# Mutating a nanobody against an archaeal transcription elongation factor

The surface covered by this nanobody combines loops, a short strand and one face of a helix, with exposed prolines and leucines lying among charged side chains. It belongs to a transcription elongation factor from a Candidatus Bathyarchaeota archaeon.

Target sequence: MKRKDAKAKPKTKAKRHGVKFCPRCGSTNVFWASGLPQLWSVWECRDCGYRGPLILEDGKLAAKLREEYLKRIARKR

Starting nanobody sequence: QLQLVESGGGLVQAGGSMRLSCAASRNINDLIMGWHRQAPGKQRELVAKIFLDSPSYADSVKGRFTISRDNTKNTVYLQMNSLKVEDTAVYYCAAFDIDDNEFYWGQGTQVTVSS

Folding the sequences together gives this model.
């Protein structure tokens, strides 16, 4: 009965604790995946599959990266 | 496929300074670049990392170490000031490719801080 897929957008304002963003695609759909902490990177993004050691808290940078990511997947070069 | 080569390590007196370099075999602009260290008998720990223009530091080195990069030379640097004996370690350059979820490591360079 264990069902936890509620990827609800959590906060409308992350005043004190910054919202976290994927460094690959800029998505906020990220979480700490603590199963393999010291050997592997532990942040994951549900939208693009990023799994690495860094998460962004800078929303301006994240928006810029997201814009670039969306152009990349739309163009298919 | 990324190769990293560290240089600049050696012996230095406490209170002194040293600069490490890490040359990459390809463009580093899109990579998370970083430095880790492993002291004798200790686990490896992150020292500093940089992604684009955003550096980050371990608390134990904040204010003393500065990570930087030169994309025209595909090189990342660690400036270490006010060195302490406890900074003695093998320092490893690391790169993470956020598109491939892959880590790459250099061979390490020894830094020894004598009192």
């Amino acid at each position: 009965m264990k069902r936890k897929d509620a990827k609800a957008k959590p906060k409308t304002k992350a005043k004190r604790h910054g919202v976290k963003f994927c460094p690959r695609c800029g998505s906020t759909n990220v979480f700490w995946a603590s199963g393999l902490p010291q050997l592997w990177s532990v942040w994951e993004c549900r939208d693009c599959g990023y799994r690495g050691p860094l998460i962004l808290e800078d929303g301006k940078l994240a928006a810029k990266l997201r814009e670039e990511y969306l152009k990349r997947i739309a163009r298919k070069r | 496929q990324l190769q990293l080569v560290e240089s600049g390590g050696g012996l230095v007196q406490a209170g002194g300074s040293m600069r490490l370099s890490c040359a990459a075999s390809r463009n580093i602009n899109d990579l998370i670049m970083g430095w880790h260290r492993q002291a004798p008998g200790k686990q490896r720990e992150l020292v500093a990392k940089i992604f684009l223009d955003s550096p980050s530091y371990a608390d134990s080195v904040k204010g003393r170490f500065t990570i930087s990069r030169d994309n025209t030379k595909n090189t990342v640097y660690l400036q270490m000031n006010s060195l302490k004996v406890e900074d003695t370690a093998v320092y490893y350059c690391a790169a993470f490719d956020i598109d491939d979820n892959e880590f790459y490591w250099g061979q390490g360079t020894q830094v020894t801080v004598s009192s």

All structures and outcomes here were computed, and none was tested experimentally. Residues are numbered sequentially along each chain, without an antibody numbering scheme.

Initially, the nanobody's binding loops converged around target Pro53 and Leu54. In CDR1, Ile32 rested on both. In CDR2, Lys49 hydrogen-bonded to the target's Pro53 backbone, and Phe51 lay against target Leu54, Leu56 and Leu65. In CDR3, Phe96, Ile98, Asn101 and Phe103 together covered target Pro23, Arg24 and the stretch from Gly49 to Pro53. Each variant was made by mutating the best design so far.

## Variant 1: isoleucine 98 to methionine, asparagine 101 to arginine

For these CDR3 mutations, binding was expected to fall. Ile98 had nestled against target Pro23, Arg24 and Tyr50, while Asn101 hydrogen-bonded to target Arg24 and the backbone of Gly49 and Arg51. The variant could not be placed reliably, but arginine plausibly fitted poorly, being longer than asparagine and repelled by Arg24. The starting design was kept.

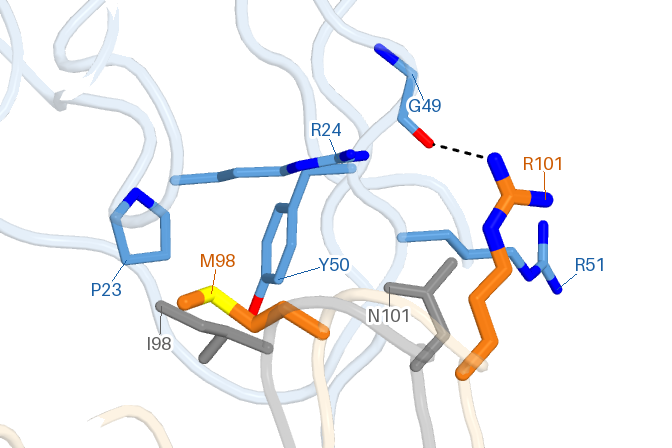
Isoleucine 98 to methionine and asparagine 101 to arginine, with old side chains gray, new ones orange, and target residues including Arg24 and Tyr50 blue. Here and below, any dashes link polar atoms that lie close in one sampled model; a bond that most other predictions lack is treated as absent in the text.

## Variant 2: isoleucine 98 to tryptophan, asparagine 101 to aspartate

This variant was predicted to be strongly affinity-lowering and was dropped. Its binding geometry was uncertain. Aspartate lacks the amide with which asparagine can donate hydrogen bonds to the target backbone, and tryptophan may have crowded the space beside target Pro23 and Tyr50.

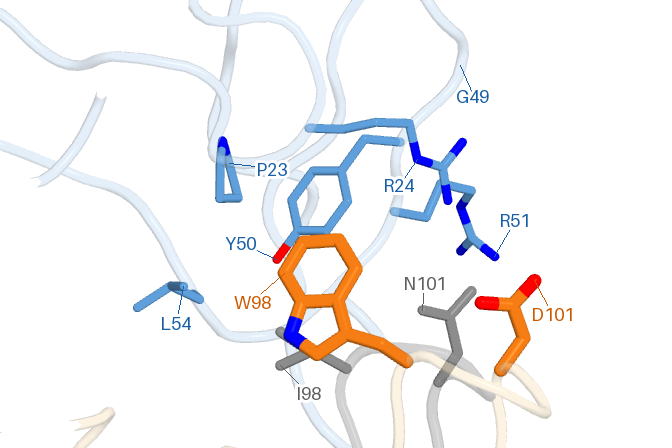
Isoleucine 98 to tryptophan and asparagine 101 to aspartate, near target Pro23, Arg24 and Tyr50.

## Variant 3: isoleucine 98 to phenylalanine, aspartate 99 to serine

Given these mutations, the variant was expected to bind far less well than the starting design, which stayed. Asp99 had only grazed target Arg24 and Arg72, so suspicion fell on the bulky ring replacing the well-packed Ile98. No dependable structure emerged to support that inference.

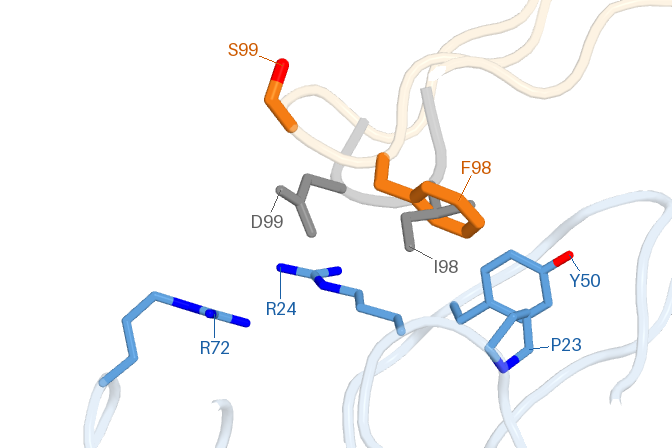
Isoleucine 98 to phenylalanine and aspartate 99 to serine, with target Arg24, Tyr50 and Arg72.

## Variant 4: isoleucine 32 to aspartate, lysine 49 to isoleucine

When these mutations were applied, predicted binding weakened sharply, and neither was kept. The model found no convincing arrangement of the complex. Aspartate put a charge where Ile32 had covered the target's nonpolar Pro53 and Leu54, and isoleucine could not reproduce Lys49's hydrogen bond to the Pro53 backbone. Either could have been costly.

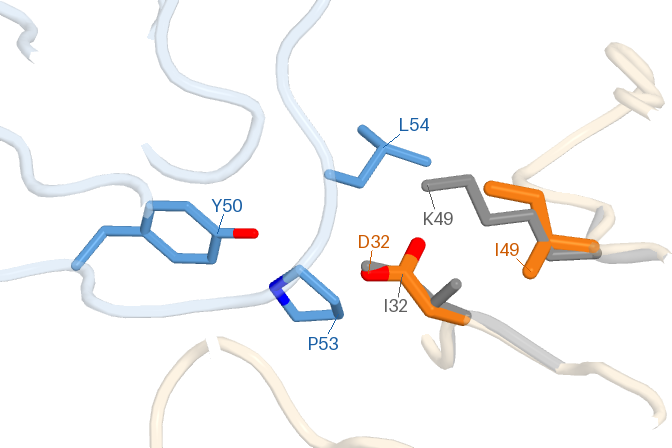
Isoleucine 32 to aspartate and lysine 49 to isoleucine, overlaid on the earlier pose beside target Pro53 and Leu54.

## Variant 5: aspartate 30 to tyrosine, phenylalanine 103 to tyrosine

In this variant, the modelled association was stronger than in the starting design. Asp30 in CDR1 had made no lasting contact, whereas Tyr30 reached the target helix, lying against Glu68 and Arg72 and hydrogen-bonding to both. Tyr103 sat on target Pro53 as phenylalanine had, and binder Leu52 gained contact with target Leu65.

The new helix contacts were the likelier source of the gain, although neither mutation was tried alone. Both were carried forward in the new best design so far.

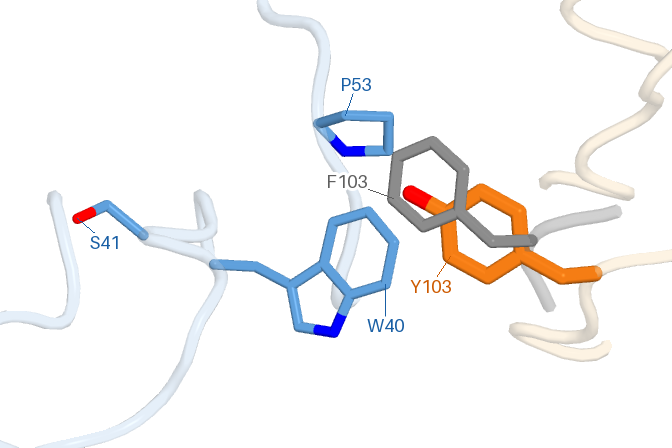
Phenylalanine 103 to tyrosine, with target Trp40, Ser41 and Pro53.

## Variant 6: isoleucine 98 to valine, glutamate 102 to proline

The computed outcome was a large loss of binding, and the variant was discarded without a trustworthy structure. Glu102 had no consistent target partner, but proline restricts the backbone and may have distorted CDR3 next to Asn101. Valine also offered less surface than Ile98 to target Arg24 and Tyr50.

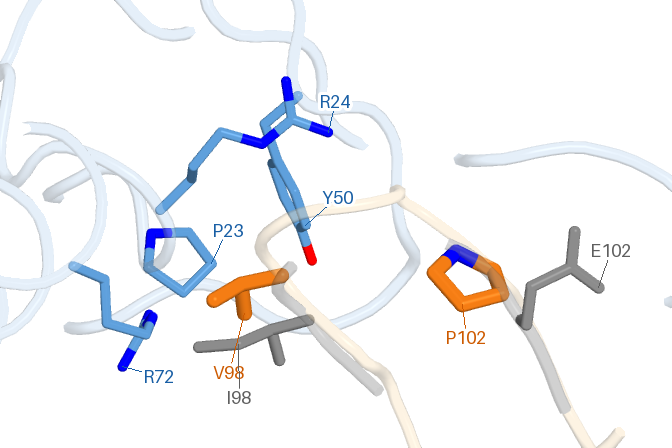
Isoleucine 98 to valine and glutamate 102 to proline, near target Arg24 and Tyr50.

## Variant 7: isoleucine 32 to tyrosine, aspartate 99 to glutamate

For this pair, the model expected binding to fall steeply, so it was not kept. Tyr32 still covered target Pro53 and Leu54. Glu99 preserved the salt bridge that Asp99 by now made with target Arg72 and added a backbone hydrogen bond to target Arg24. However, binder Phe51 lost its packing against target Pro23, as did binder Ile98 against Arg24. The larger side chains may have displaced their neighbours, though the contacts hardly explained so large a loss.

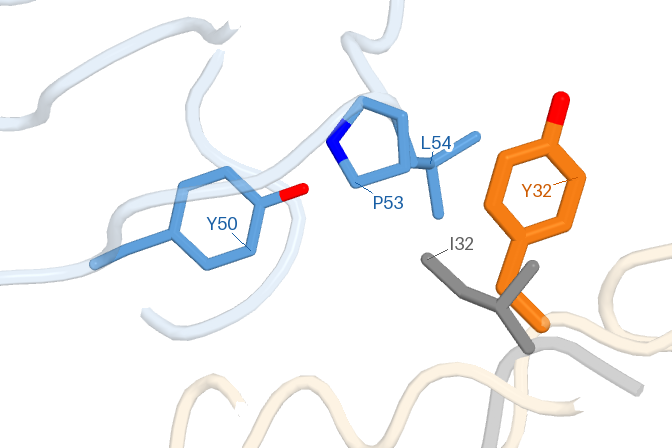
Isoleucine 32 to tyrosine, with target Tyr50, Pro53 and Leu54.

## Variant 8: tyrosine 30 to phenylalanine, isoleucine 32 to histidine

These CDR1 mutations were predicted to lower affinity greatly and were set aside. The complex was poorly defined. Phenylalanine lacks the hydroxyl available to Tyr30 for bonding with target Glu68 and Arg72, and histidine's polar ring may have suited target Pro53 and Leu54 less than isoleucine did.

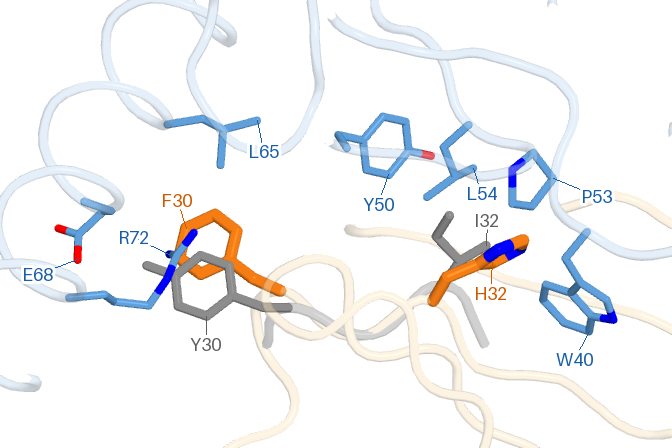
Tyrosine 30 to phenylalanine and isoleucine 32 to histidine, with target Pro53, Leu54, Glu68 and Arg72.

## Variant 9: phenylalanine 51 to asparagine, leucine 52 to tyrosine

With these CDR2 mutations, expected binding fell far short of the best design so far, which stood. Phe51 had spanned target Pro23, Leu54, Leu56 and Leu65, but Asn51 reached only Leu54. Tyr52 kept target Leu65, exchanged Leu61 for Leu54 and hydrogen-bonded to the Pro23 backbone, while binder Ile32 slipped off target Pro53. Removing a ring from this hydrophobic patch probably did much of the damage.

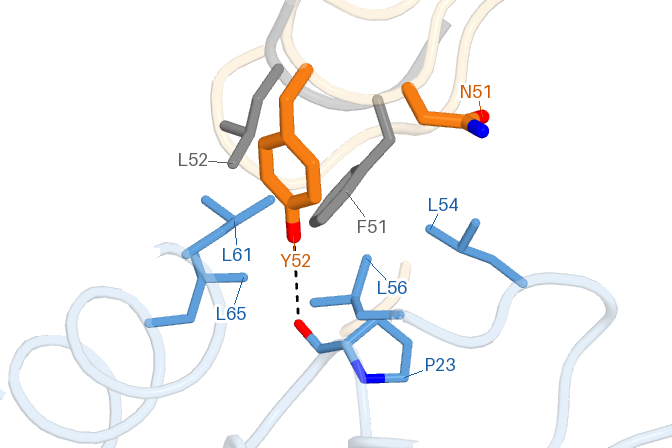
Phenylalanine 51 to asparagine and leucine 52 to tyrosine, among target Pro23, Leu54, Leu56, Leu61 and Leu65.

## Variant 10: leucine 52 to histidine, isoleucine 98 to leucine

After these mutations, predicted binding persisted about unchanged, and the best design so far was retained. His52 kept contact with target Leu61 but not Leu65. Leu98 lay against target Pro23, Arg24 and Tyr50 and preserved the backbone hydrogen bond to Arg24, suggesting that an aliphatic side chain of equal size could stand in for isoleucine.

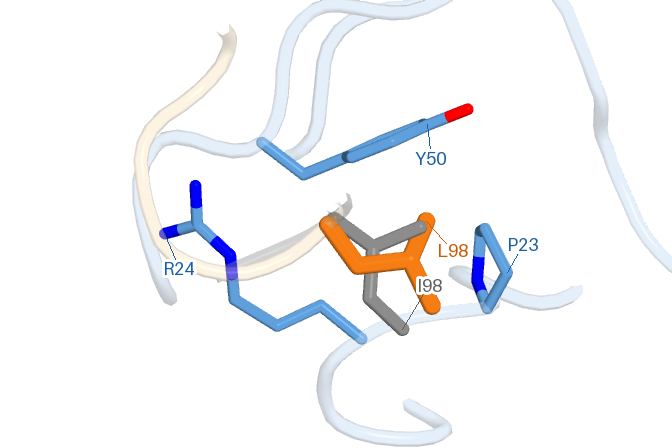
Isoleucine 98 to leucine, with target Pro23, Arg24 and Tyr50.

## Variant 11: phenylalanine 96 to tryptophan, asparagine 101 to glutamate

In this variant, modelled binding was much weaker, and both mutations were dropped. Phe96 had lain across target Tyr50, Gly52 and Pro53, where glycine's lack of a side chain allows a close approach. Tryptophan may have been too large there, and glutamate could not donate Asn101's hydrogen bonds. With the nanobody's placement unresolved, both explanations remained tentative.

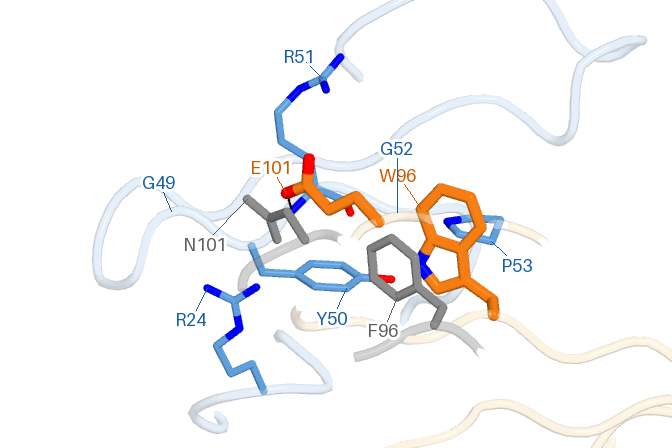
Phenylalanine 96 to tryptophan and asparagine 101 to glutamate, beside target Arg24 and Gly49 through Pro53.

## Variant 12: leucine 52 to methionine, asparagine 101 to arginine

The predicted result was a large loss of binding, and the variant was left behind. It gave no reliable complex. Methionine preserved the hydrophobic character facing target Leu61 and Leu65, whereas arginine again replaced a short amide bonded to the target strand, making it the more suspect change.

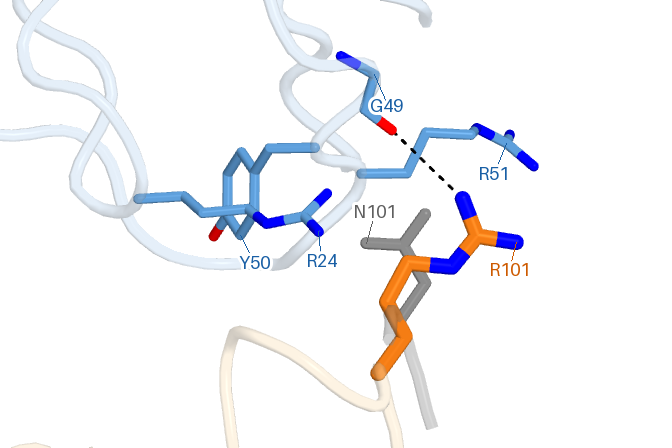
Asparagine 101 to arginine, with target Arg24, Gly49, Tyr50 and Arg51.

## Variant 13: leucine 52 to methionine, aspartate 99 to glycine

For these mutations, binding was expected to drop markedly, and neither was adopted. Met52 touched target Leu61 but no longer Leu65. Gly99 gave up the salt bridge to target Arg72, and binder Tyr30 stopped packing against that arginine too. Asp99 may have helped position Arg72, or glycine may have made CDR3 too flexible.

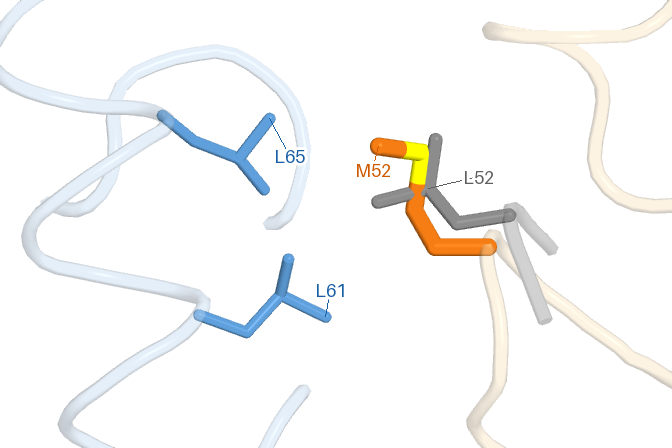
Leucine 52 to methionine, beside target Leu61 and Leu65.

## Variant 14: asparagine 101 to aspartate, tyrosine 103 to isoleucine

This pair was computed to be strongly affinity-lowering and was discarded. No clear binding mode emerged. Aspartate again removed the amide facing the backbone of target Gly49 and Arg51, and isoleucine may have failed to replace the ring resting on target Pro53.

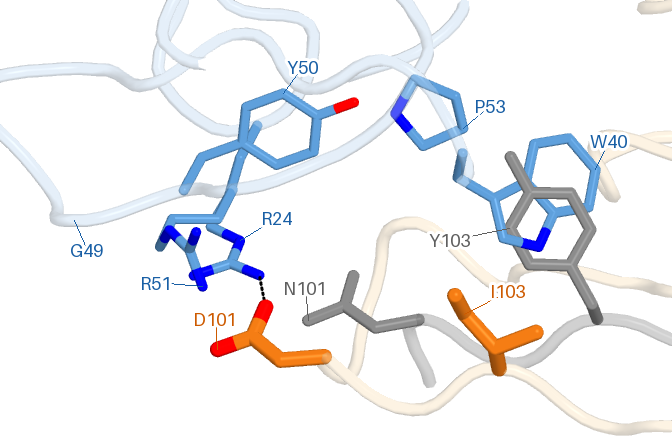
Asparagine 101 to aspartate and tyrosine 103 to isoleucine, with target Arg24, Gly49, Arg51 and Pro53.

## Variant 15: isoleucine 32 to valine, aspartate 99 to glutamine

Given these mutations, the variant was expected roughly to equal the best design so far and did not replace it. Val32 held target Leu54 but lost Pro53, and Gln99 only brushed target Arg24 and Arg72. Binder Tyr103 gained contact with target Trp40, while binder Phe51, Leu52 and Ile98 each shed some packing. The contacts did not explain the even result, but the salt bridge appeared dispensable in this combination.

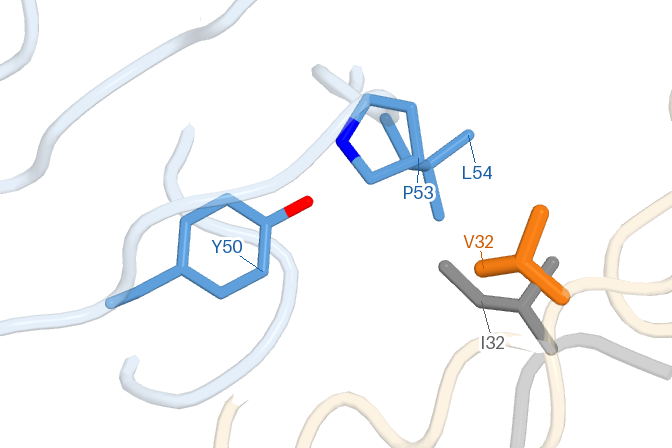
Isoleucine 32 to valine, near target Tyr50, Pro53 and Leu54.

## Variant 16: lysine 49 to threonine, isoleucine 98 to leucine

When this pair was introduced, predicted binding weakened greatly, and it was not retained. Lys49 had only skimmed target Pro53 in the best design so far, and Thr49 instead skimmed target Trp40. Leu98 kept isoleucine's contacts, but the nanobody shifted: its Phe51 left target Pro23, its Leu52 left target Leu65, and its Asn101 lost the hydrogen bond to target Arg24. Since Leu98 was tolerated in variant 10, threonine was the likelier cause.

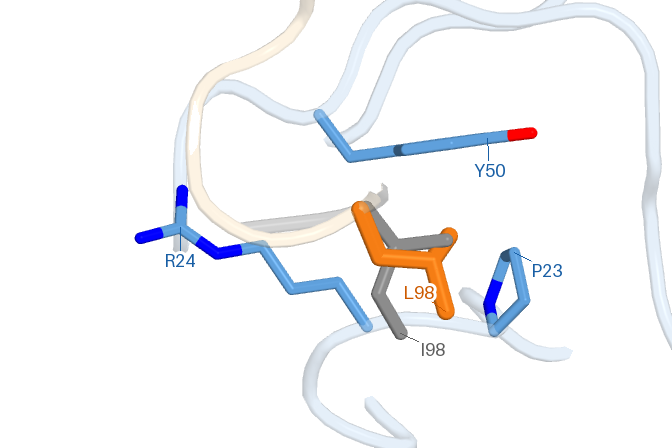
Isoleucine 98 to leucine, beside target Pro23, Arg24 and Tyr50.

## Variant 17: tyrosine 30 to serine, isoleucine 32 to aspartate

In this variant, the computed association was far weaker, so it was dropped. Its orientation on the target was uncertain. Serine was probably too short to reach target Glu68 and Arg72, and aspartate again set a charge against the target's nonpolar Pro53 and Leu54.

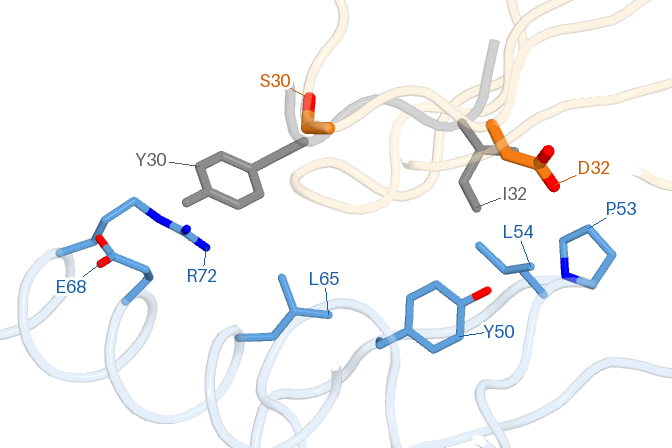
Tyrosine 30 to serine and isoleucine 32 to aspartate, with target Pro53, Leu54, Glu68 and Arg72.

## Variant 18: leucine 52 to tyrosine, serine 54 to tyrosine

The predicted outcome was a large improvement in binding, and both mutations entered the best design so far. Tyr52 retained leucine's contacts with target Leu61 and Leu65. Binder Ser54 had made no regular contact, but Tyr54 lay against target Asp58 and Leu61 and hydrogen-bonded to Asp58. Binder Tyr30 also gained target Leu65.

Tyrosine suits such a mixed surface because its ring can cover a leucine while its hydroxyl meets a carboxylate. Tyr52 had also appeared in variant 9, so the different outcome probably reflected keeping Phe51, adding Tyr54, or both.

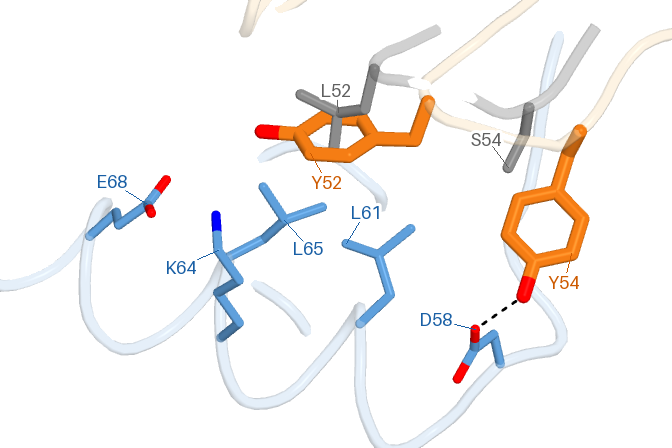
Leucine 52 to tyrosine and serine 54 to tyrosine, with target Asp58, Leu61 and Leu65.

## Variant 19: lysine 49 to phenylalanine, asparagine 101 to aspartate

For these mutations, the model expected a steep fall in binding, and neither was kept. Phe49 touched target Leu54 but gave up lysine's hydrogen bond to the Pro53 backbone. Asp101 formed a salt bridge with target Arg24 but lost the backbone bonds and packing along the strand. Binder Tyr103 gained target Trp40, while binder Tyr30 lost some helix packing and binder Asp99 lost a backbone hydrogen bond to Arg24. The new charge pair apparently could not repay these losses.

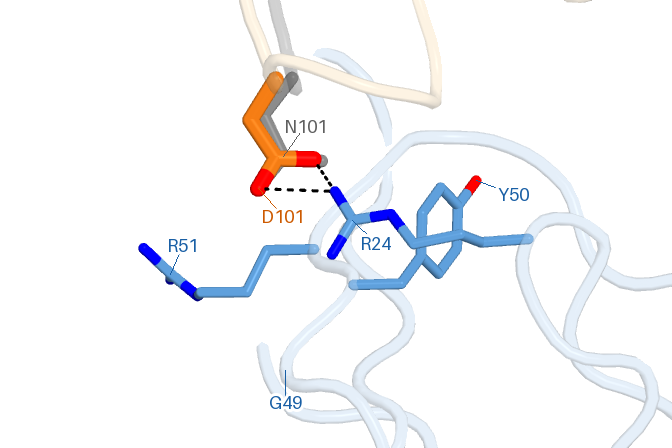
Asparagine 101 to aspartate, with target Arg24, Gly49, Tyr50 and Arg51.

## The final design and what the target wants

The best design overall was variant 18, predicted to bind far better than the start, with a confidently modelled interface. It carried aspartate 30 to tyrosine, leucine 52 to tyrosine, serine 54 to tyrosine and phenylalanine 103 to tyrosine.

Final sequence: QLQLVESGGGLVQAGGSMRLSCAASRNINYLIMGWHRQAPGKQRELVAKIFYDYPSYADSVKGRFTISRDNTKNTVYLQMNSLKVEDTAVYYCAAFDIDDNEYYWGQGTQVTVSS

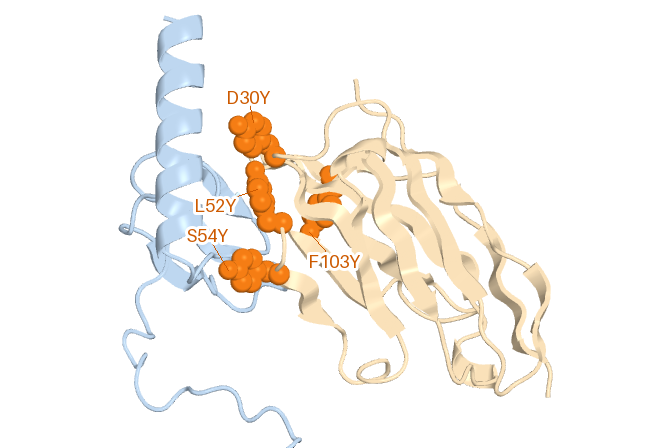
The final complex, with the target pale blue, the nanobody pale orange and side chains that differ from the start as orange spheres.

The predictions favored a preserved hydrophobic centre: a compact aliphatic residue at binder position 32 against target Leu54, Phe51 across the target's leucines, Phe96 over the target strand, and isoleucine or leucine at 98 beside target Arg24 and Tyr50. They also favored hydrogen-bond donors facing the target backbone, namely binder Lys49 and Asn101. Gains came with tyrosines at the rim, where binder positions 30 and 54 reached target Glu68, Arg72 and Asp58 while Tyr52 covered the helix leucines.

Disfavored variants carried a charge at binder position 101, aspartate or a ring at 32, an aromatic residue at 98, a small polar residue at 51, or a new glycine or proline in CDR3. Because mutations came in pairs, these individual assignments remain inferences. Overall, the predictions favored keeping the central fit and extending it from positions that had not yet engaged the target.